Mutations in an antibody Fv modelled against a bacterial PIN domain-containing protein

The starting design was an antibody Fv of 225 residues, set against a bacterial PIN domain-containing protein. All structures and binding effects described here were computational predictions, and none was measured by experiment.

Target sequence: MKIVFDTNVLISAFIAIGPSKDVFEYVVENHDVILSPYILKELREKLLRKLGFSREEYKEIEEILTGSVVISIEESGKAPNFSDKKDLPVLDLCISVEADLLITGDKQIQKLKRIGQTKVVSPSEFWNVEKEWL

Starting design: VH: QVQLQQSGPELVKPGASVKISCKASGYNFSRSRLSWVKQRPGEGPEWIGRIVPKFGKSSSTGKFKDKATLTADKSSNTAYIHLSSLTSEDSAVYFCARYVNSNSADYWGQGTTLTVSS VL: DIQMTQSPASLSASVGEAVTITCRLSENVNGYLAWYQQKQGKSPQLLVYRISSLAEGVPSRFSGSGSGTQFSLKINSLQPEDFGTYYCQHSNGGPWTFGGGTKLEIK

Modelled complex:
Amino acid sequence: MKIVFDTNVLISAFIAIGPSKDVFEYVVENHDVILSPYILKELREKLLRKLGFSREEYKEIEEILTGSVVISIEESGKAPNFSDKKDLPVLDLCISVEADLLITGDKQIQKLKRIGQTKVVSPSEFWNVEKEWL
Amino acid sequence: QVQLQQSGPELVKPGASVKISCKASGYNFSRSRLSWVKQRPGEGPEWIGRIVPKFGKSSSTGKFKDKATLTADKSSNTAYIHLSSLTSEDSAVYFCARYVNSNSADYWGQGTTLTVSS
Amino acid sequence: DIQMTQSPASLSASVGEAVTITCRLSENVNGYLAWYQQKQGKSPQLLVYRISSLAEGVPSRFSGSGSGTQFSLKINSLQPEDFGTYYCQHSNGGPWTFGGGTKLEIK
Repeated sequence: MKIVFDTNVLISAFIAIGPSKDVFEYVVENHDVILSPYILKELREKLLRKLGFSREEYKEIEEILTGSVVISIEESGKAPNFSDKKDLPVLDLCISVEADLLITGDKQIQKLKRIGQTKVVSPSEFWNVEKEWL
Repeated sequence: QVQLQQSGPELVKPGASVKISCKASGYNFSRSRLSWVKQRPGEGPEWIGRIVPKFGKSSSTGKFKDKATLTADKSSNTAYIHLSSLTSEDSAVYFCARYVNSNSADYWGQGTTLTVSS
Repeated sequence: DIQMTQSPASLSASVGEAVTITCRLSENVNGYLAWYQQKQGKSPQLLVYRISSLAEGVPSRFSGSGSGTQFSLKINSLQPEDFGTYYCQHSNGGPWTFGGGTKLEIK
């Protein structure tokens, strides 16, 4: 599957022992994780500026990501109309790469259920999708 | 260095059961998906199902739902297929294969020939 | 279920020739199409994954291409070791579907 993570799920995967970390570690070994320069920039800004990570700590995360994920620069321009404009780039990425899943904790995005062919799930809901395909 | 070593050939009677093993090495067996494939003589490969050893959870096609049971032993890095109520239709070569993120198999076991003969 | 039509079913060609095998699907594969070579009595071996990526150790005379629902495997400058049966394969994360196969004989 082609799987997109939103920035906050990525942050949770790297700062905590919990559902987002388990999902990310499994997905990078078993699926294609696709990110955009927008998501990477937002991740970097939040880790360094809001969460106070050192440059060394961020570099470790950056090395894991660049060794594990696909970076897409494609833009579809077809993202659905959505009230939170900050979310439009992640929705557009899902459409442009024809993602199978978007993994997000954002309840407003989860209410969409789907974005074109992309199914929207929480980190905990991911395991139900993976088990259904098993 | 990745290897999938399958158990040897089986000759069994109709109505019997058989268990074929696939021992994995050289990669993270627990977190990697593994598929089983059936191939009858002169036919193409037919996907039976897959297992994710981390969950002990398997999935198979409806054709194989009551025929095949897929299991894994994480402590020995070994996957198993248990075939029951054998008929001549079950005579085939059975392969295990490592399931990668491209939804394809980059490493295959050598195959196990099952012959069901009266 | 996805329908896969592989053509031709059999092919004879001489060493040094170029051959093309085609796989057509009833729906979009979303980038997950693979090609395998199988020698008689052996397991399948991965040649191409994600439509056009060569598996490790596969000679550059092999190439995959295609988009949408139609895909091809091309072998340039056919070698004696290329004799065997070729299969296309797809999965969107669920069941694997294989094409009917193409038996390649070296003339």

Fv residues are labelled heavy or light and numbered sequentially along each chain. The heavy chain covered the target helix bearing Y26 and N30, together with the target's C-terminal end. In CDR-H1, heavy R31 formed a salt bridge with target E25, and heavy R33 hydrogen-bonded to the target N30 backbone. In CDR-H2, heavy R50, V52, F55 and S59 gathered around target Y26, W127, W133 and L134, while heavy N101 of CDR-H3 rested on target N30 and H31. Light N30 and Y32 met the target's N-terminus, and light R50 paired with target D32. Each round was compared with the best design so far, called the reference.

Round 1. Heavy R31N and light R50N removed the arginines paired with target E25 and D32, while heavy F55S removed a ring lying on target Y26 and W127. Bearing these substitutions, the binder was predicted to bind less strongly, and the starting design remained the reference. No reliable pose emerged. Giving up charge pairing and aromatic packing together probably cost more than small polar residues could repay.

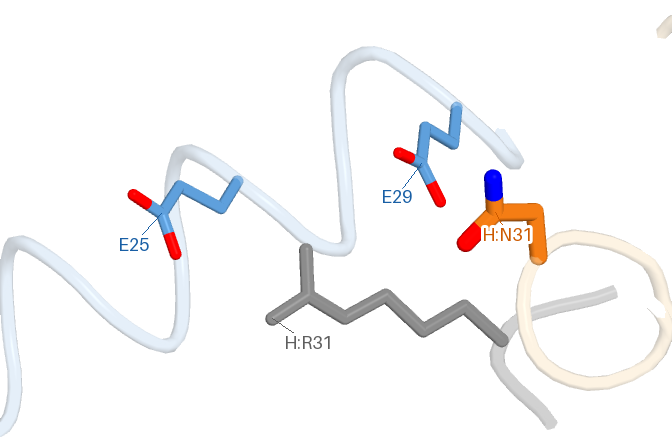
Heavy R31N near target E25 and E29, with the variant laid onto the earlier pose; close-ups show old side chains gray, new ones orange and target residues blue. The close-ups each come from a single predicted structure, whose polar contacts are dashed; the discussion ignores those that don't recur across predictions.

Round 2. Heavy F55I replaced the same ring, and light N92Q and G93P altered CDR-L3 residues that grazed target W133. Following these mutations, the modelled complex was more stable and became the reference. Heavy I55 packed on target W127 and K131, and heavy K54 now lay on target Y26. Light Q92 reached the target M1 backbone and packed on target W133, whereas light P93 made no lasting contact. A better fit beside the tryptophans may explain the gain, although no mutation was isolated.

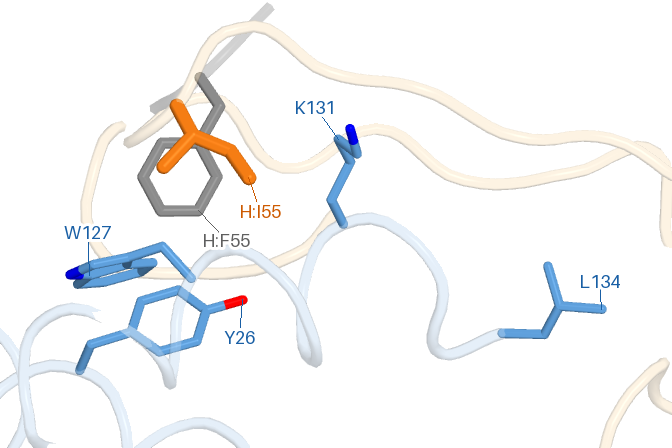
Heavy F55I with target Y26, W127, K131 and L134.

Round 3. Heavy S102T changed a residue at the fringe of target D32, light R50K changed that aspartate's salt-bridge partner, and light P95G removed a proline resting on target L134. The predicted consequence was greatly weakened binding, and the variant was discarded. Its placement was uncertain. Lysine kept the charge but may have lacked arginine's reach, and glycine may have loosened CDR-L3.

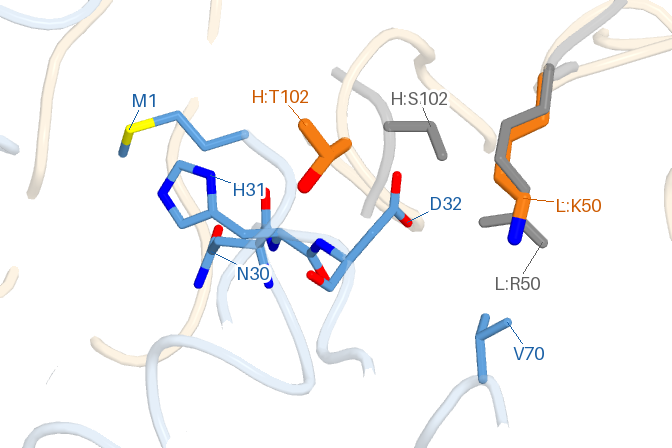
Heavy S102T and light R50K near target N30, H31 and D32, with the variant laid onto the earlier pose.

Round 4. Heavy N28T altered a residue with no lasting contact, heavy R31L replaced an arginine now paired with target E29, and heavy K57D reversed a charge lying against target K131. Were the binder to take on these mutations, the expected result would be improved binding, so they were carried forward. Heavy L31 packed on target E25 and kept the backbone hydrogen bond to target N30, heavy D57 stayed against target K131, and heavy T28 remained uninvolved. Relief of repulsion between lysines was a plausible contributor.

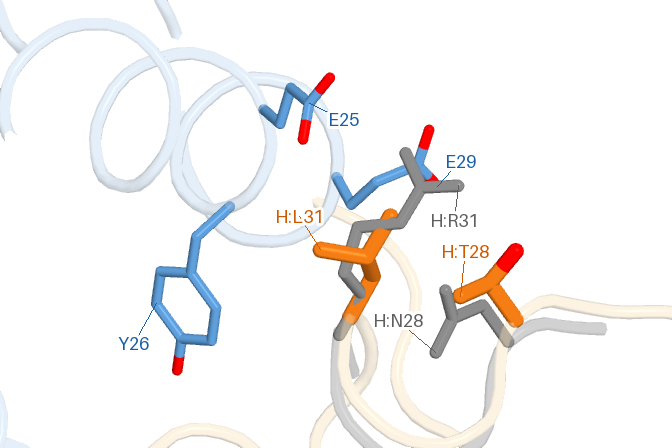
Heavy R31L and N28T with target E25, Y26 and E29.

Round 5. Heavy I55F and light Q92N restored the original residues at positions touching target W127 and K131, and target W133, respectively. Light P95S replaced a proline brushing target L134. Once these were made, the predicted interaction was severely undermined, and the reference stood. No dependable pose was found. The result agreed with round 2, although the missing proline could also have been responsible.

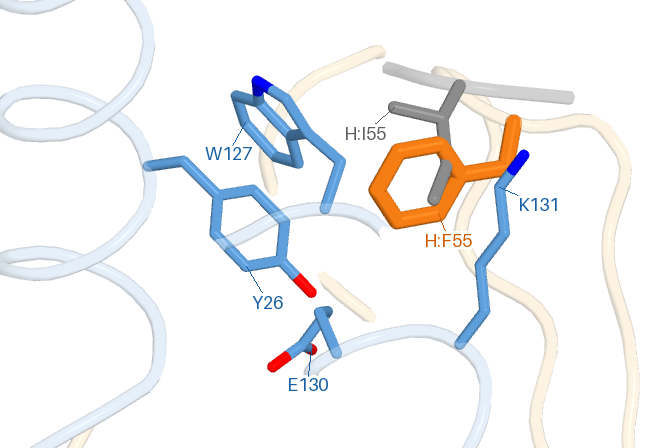
Heavy I55F with target Y26, W127, E130 and K131.

Round 6. Heavy K54L removed a lysine that paired with target D22 and lay along target Y26 and W127. Heavy I55V shortened its neighbour on target W127, and light S91V changed a residue marginal to target L134. Against the reference, this variant lost heavily on predicted affinity and was dropped. It could not be placed with confidence. Leucine could mimic lysine's hydrocarbon stem but not its charge, which perhaps mattered beside the aspartate.

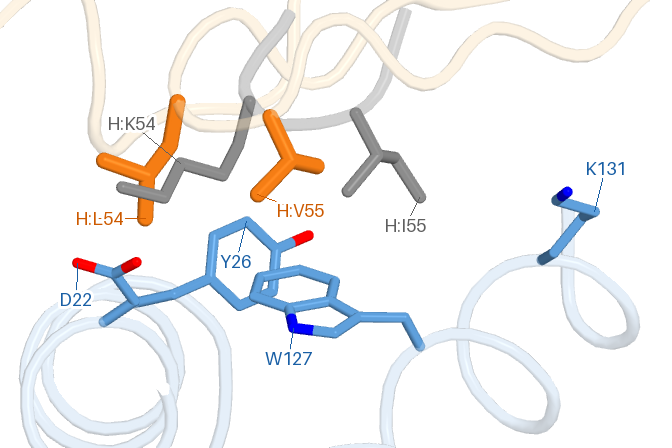
Heavy K54L and I55V with target D22, Y26, W127 and K131.

Round 7. Heavy R50F replaced an arginine hydrogen-bonded to the backbone of target E130, K131 and W133, while heavy S59A and light P95V changed residues skirting target L134. Bearing these substitutions, the binder was predicted to bind far less strongly, and they were not kept. The pose was unresolved. A phenyl ring cannot donate hydrogen bonds to backbone carbonyls, making heavy R50F a likely contributor.

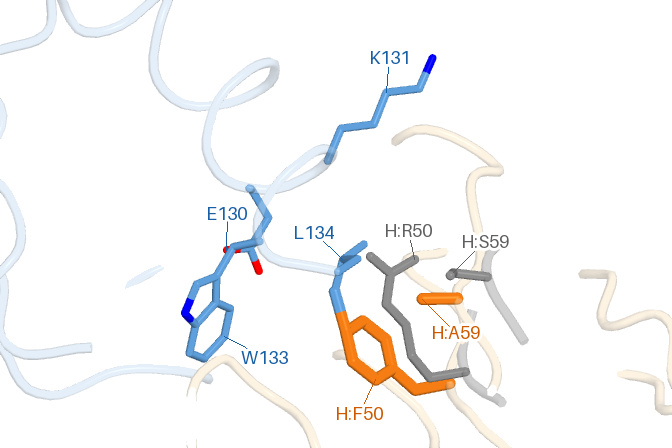
Heavy R50F and S59A with target E130, K131, W133 and L134.

Round 8. Heavy S32N altered a residue just touching target N30, heavy D57R replaced the aspartate against target K131, and light Y32Q removed a hydrogen-bond partner of the target M1 backbone. Following these mutations, the modelled complex was much less stable, leaving the reference unchanged. No trustworthy pose resulted, but returning a positive charge beside the target lysine may have been unfavourable.

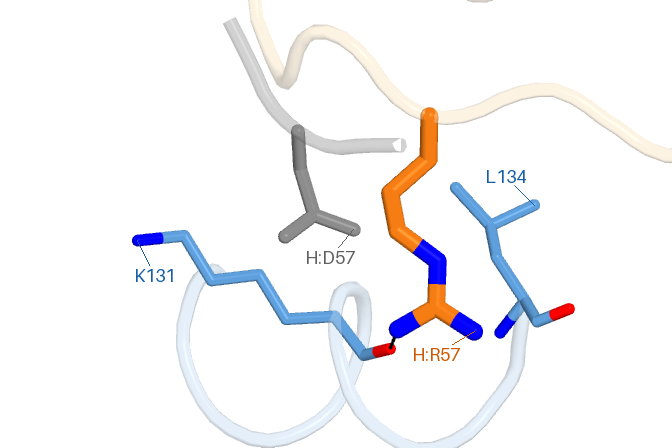
Heavy D57R with target K131 and L134.

Round 9. Heavy D57Y alone replaced the aspartate against target K131. The computed consequence was weakened binding, and the aspartate was retained. The tyrosine packed on target K131 and L134, while heavy R33 shifted from target W133 and L134 toward target N30. The added packing apparently did not compensate for losing a negative charge near the lysine.

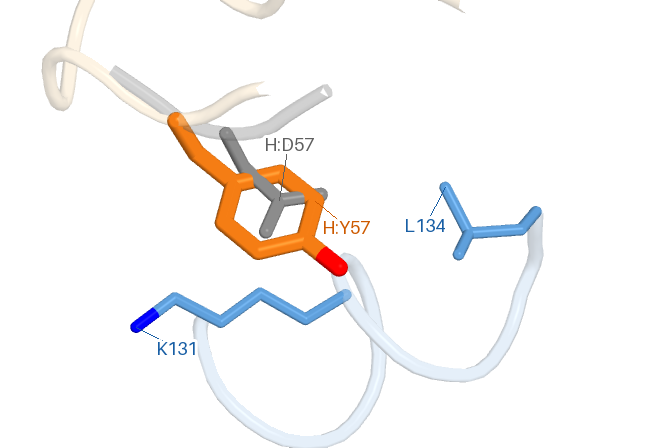
Heavy D57Y with target K131 and L134.

Round 10. Heavy Y99D changed a CDR-H3 tyrosine that only brushed target L134. Were the binder to take on this mutation, the expected result would be a large loss of binding, so it was set aside. No convincing pose remained. So slight a contact hardly explained the loss; the aspartate may have been poorly tolerated beside the leucine, or may have disturbed the loop.

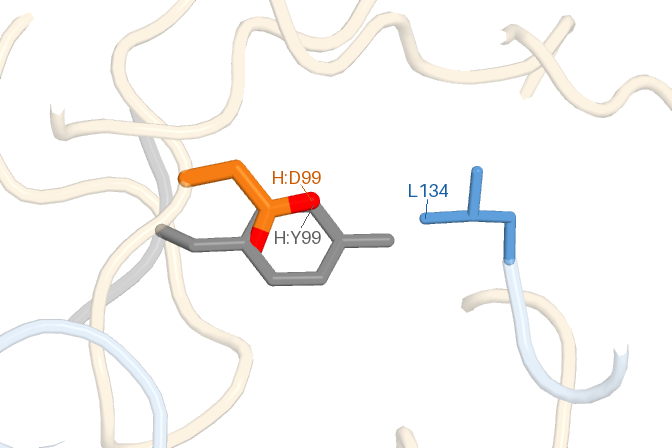
Heavy Y99D with target L134.

Round 11. Heavy N101K lengthened the CDR-H3 residue resting on target N30 and H31. Once it was made, the predicted interaction was greatly strengthened, and the variant became the reference. The lysine hydrogen-bonded to the backbone of target V28 and H31 and packed along target E29, N30 and H31. Its amino group probably suited the carbonyls exposed at the end of this helix, and here the gain belonged to a single mutation.

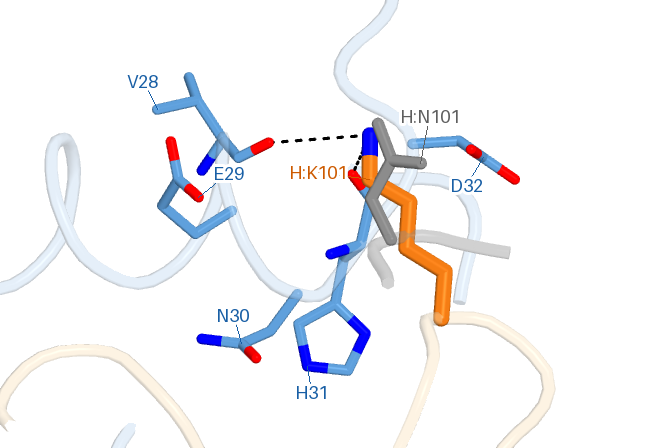
Heavy N101K with target V28, E29, N30, H31 and D32.

Round 12. Heavy N103Y replaced an asparagine hydrogen-bonded to target W133, light R50N removed the partner of target D32, and light Q92N shortened a residue lying on target W133. Against the reference, the variant lost badly on predicted affinity and was rejected. Heavy Y103 hydrogen-bonded to target M1 and H31, but both new light-chain asparagines disengaged, and heavy D57 lost a salt bridge it had by then formed with target K131. These losses presumably outweighed the tyrosine's contacts.

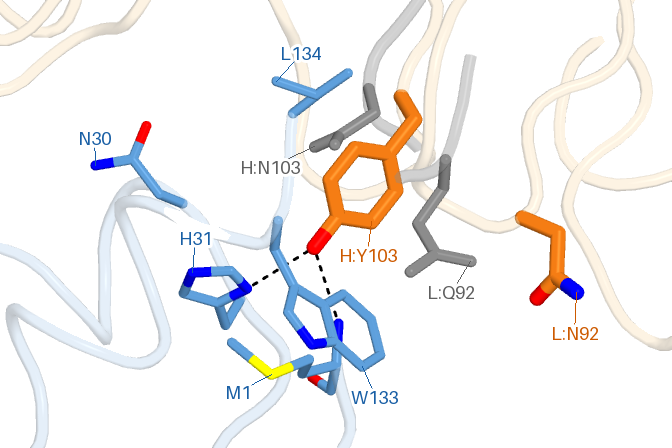
Heavy N103Y and light Q92N with target M1, H31, W133 and L134.

Round 13. Heavy V52I enlarged a residue on target Y26, heavy P53V changed its non-contacting neighbour, and heavy Y99I replaced the ring now packed on target L134. Bearing these substitutions, the binder was predicted to bind more strongly, and they entered the reference. Heavy I52 spanned target Y26, E130, K131 and L134, heavy I99 kept the leucine contact, and heavy V53 stayed clear of the target. Fuller packing at heavy position 52 was a likely, though unisolated, cause.

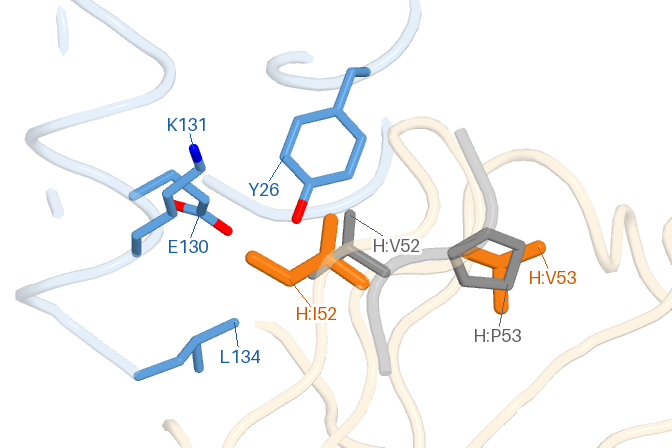
Heavy V52I and P53V with target Y26, E130, K131 and L134.

Round 14. Heavy R50K changed the arginine contacting target K131 and L134, heavy I52R replaced the isoleucine between target Y26 and L134, and light Y32D removed a ring from target W133. Following these mutations, the modelled complex was far less stable, and the reference was kept. Heavy K50 and R52 both found target backbone, but heavy R52 no longer packed on target Y26 or L134. Light D32 disengaged, and heavy R33 lost its salt bridge to target E130. Polar bonds seemingly could not replace the nonpolar packing.

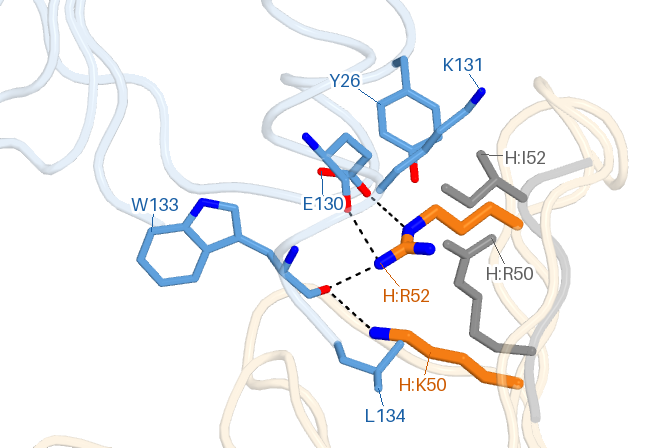
Heavy I52R and R50K with target Y26, E130, K131, W133 and L134.

Round 15. Heavy R33H replaced an arginine linking target Y26, N30, E130 and L134, heavy R50Y replaced the one bonded to the target K131 backbone, and light Y32F removed the hydroxyl from the ring on target W133. The predicted consequence was sharply weakened binding, and none was adopted. The pose was ill defined. Neither ring introduced into the heavy chain was likely to reproduce arginine's charge and flexible reach.

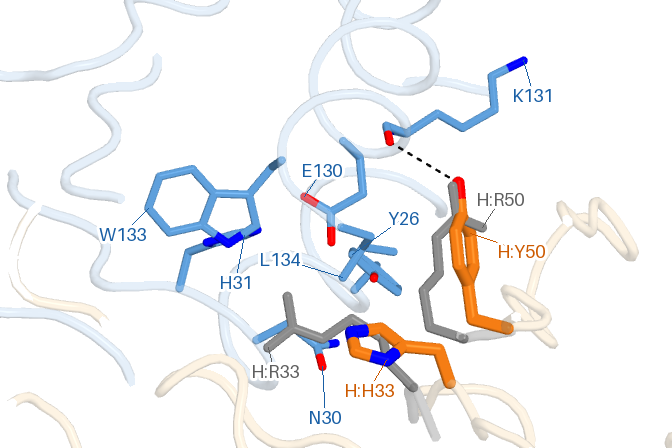
Heavy R33H and R50Y with target Y26, N30, E130, K131 and L134.

Round 16. Heavy S32R enlarged a residue at the edge of target N30, heavy I55Y replaced the isoleucine on target W127 and K131, and heavy K101R exchanged the lysine bonded to target V28 and H31. Were the binder to take on these mutations, the expected result would be a large loss of binding, so the reference held. Heavy R32 paired with target E29 and heavy Y55 hydrogen-bonded to target W127. However, heavy Y55 left target K131, heavy R101 lost the bond to target H31, and heavy R33 and R50 came off target L134. The bulkier residues may have displaced a close fit.

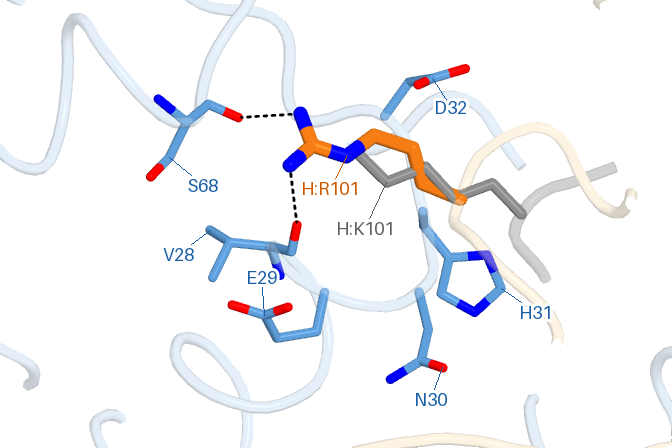
Heavy K101R with target V28, E29, N30, H31 and D32.

The best design was that of round 13, which also carried the mutations of rounds 2, 4 and 11. It was predicted to bind far better than the start, through a confidently modelled interface.

Final design: VH: QVQLQQSGPELVKPGASVKISCKASGYTFSLSRLSWVKQRPGEGPEWIGRIIVKIGDSSSTGKFKDKATLTADKSSNTAYIHLSSLTSEDSAVYFCARIVKSNSADYWGQGTTLTVSS VL: DIQMTQSPASLSASVGEAVTITCRLSENVNGYLAWYQQKQGKSPQLLVYRISSLAEGVPSRFSGSGSGTQFSLKINSLQPEDFGTYYCQHSQPGPWTFGGGTKLEIK

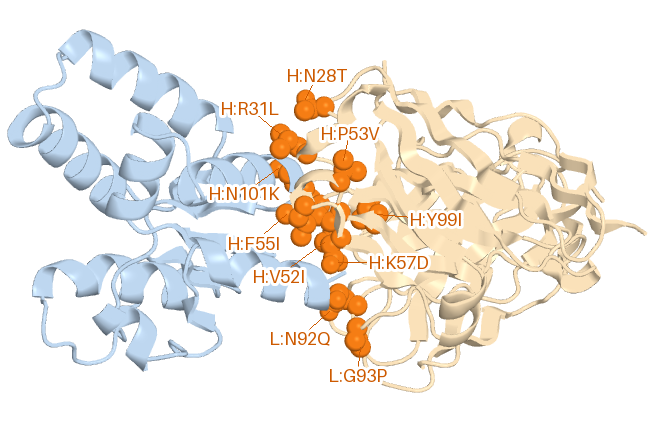
The whole final complex, with the target pale blue, the binder pale orange and side chains that differ from the start as orange spheres.

For this target, the predictions favoured nonpolar packing surrounded by well-placed charges. Isoleucines at heavy 52, 55 and 99 together covered target Y26, W127, K131 and L134, with light Y32 and Q92 against target W133. The best-supported choices, each tested alone, were lysine at heavy 101 for the backbone of target V28 and H31, and aspartate over tyrosine at heavy 57 beside target K131. Evidence from combined mutations favoured keeping heavy R33 for target N30 and E130, heavy R50 for the target K131 backbone, heavy K54 for target D22 and light R50 for target D32. The predictions argued against aspartate at heavy 99 and, less directly, against rings at heavy 55, positive charge at heavy 52 or 57, and replacing light P95. Even exchanges between lysine and arginine appeared only in variants predicted to bind much worse, which suggested that side-chain shape mattered alongside charge.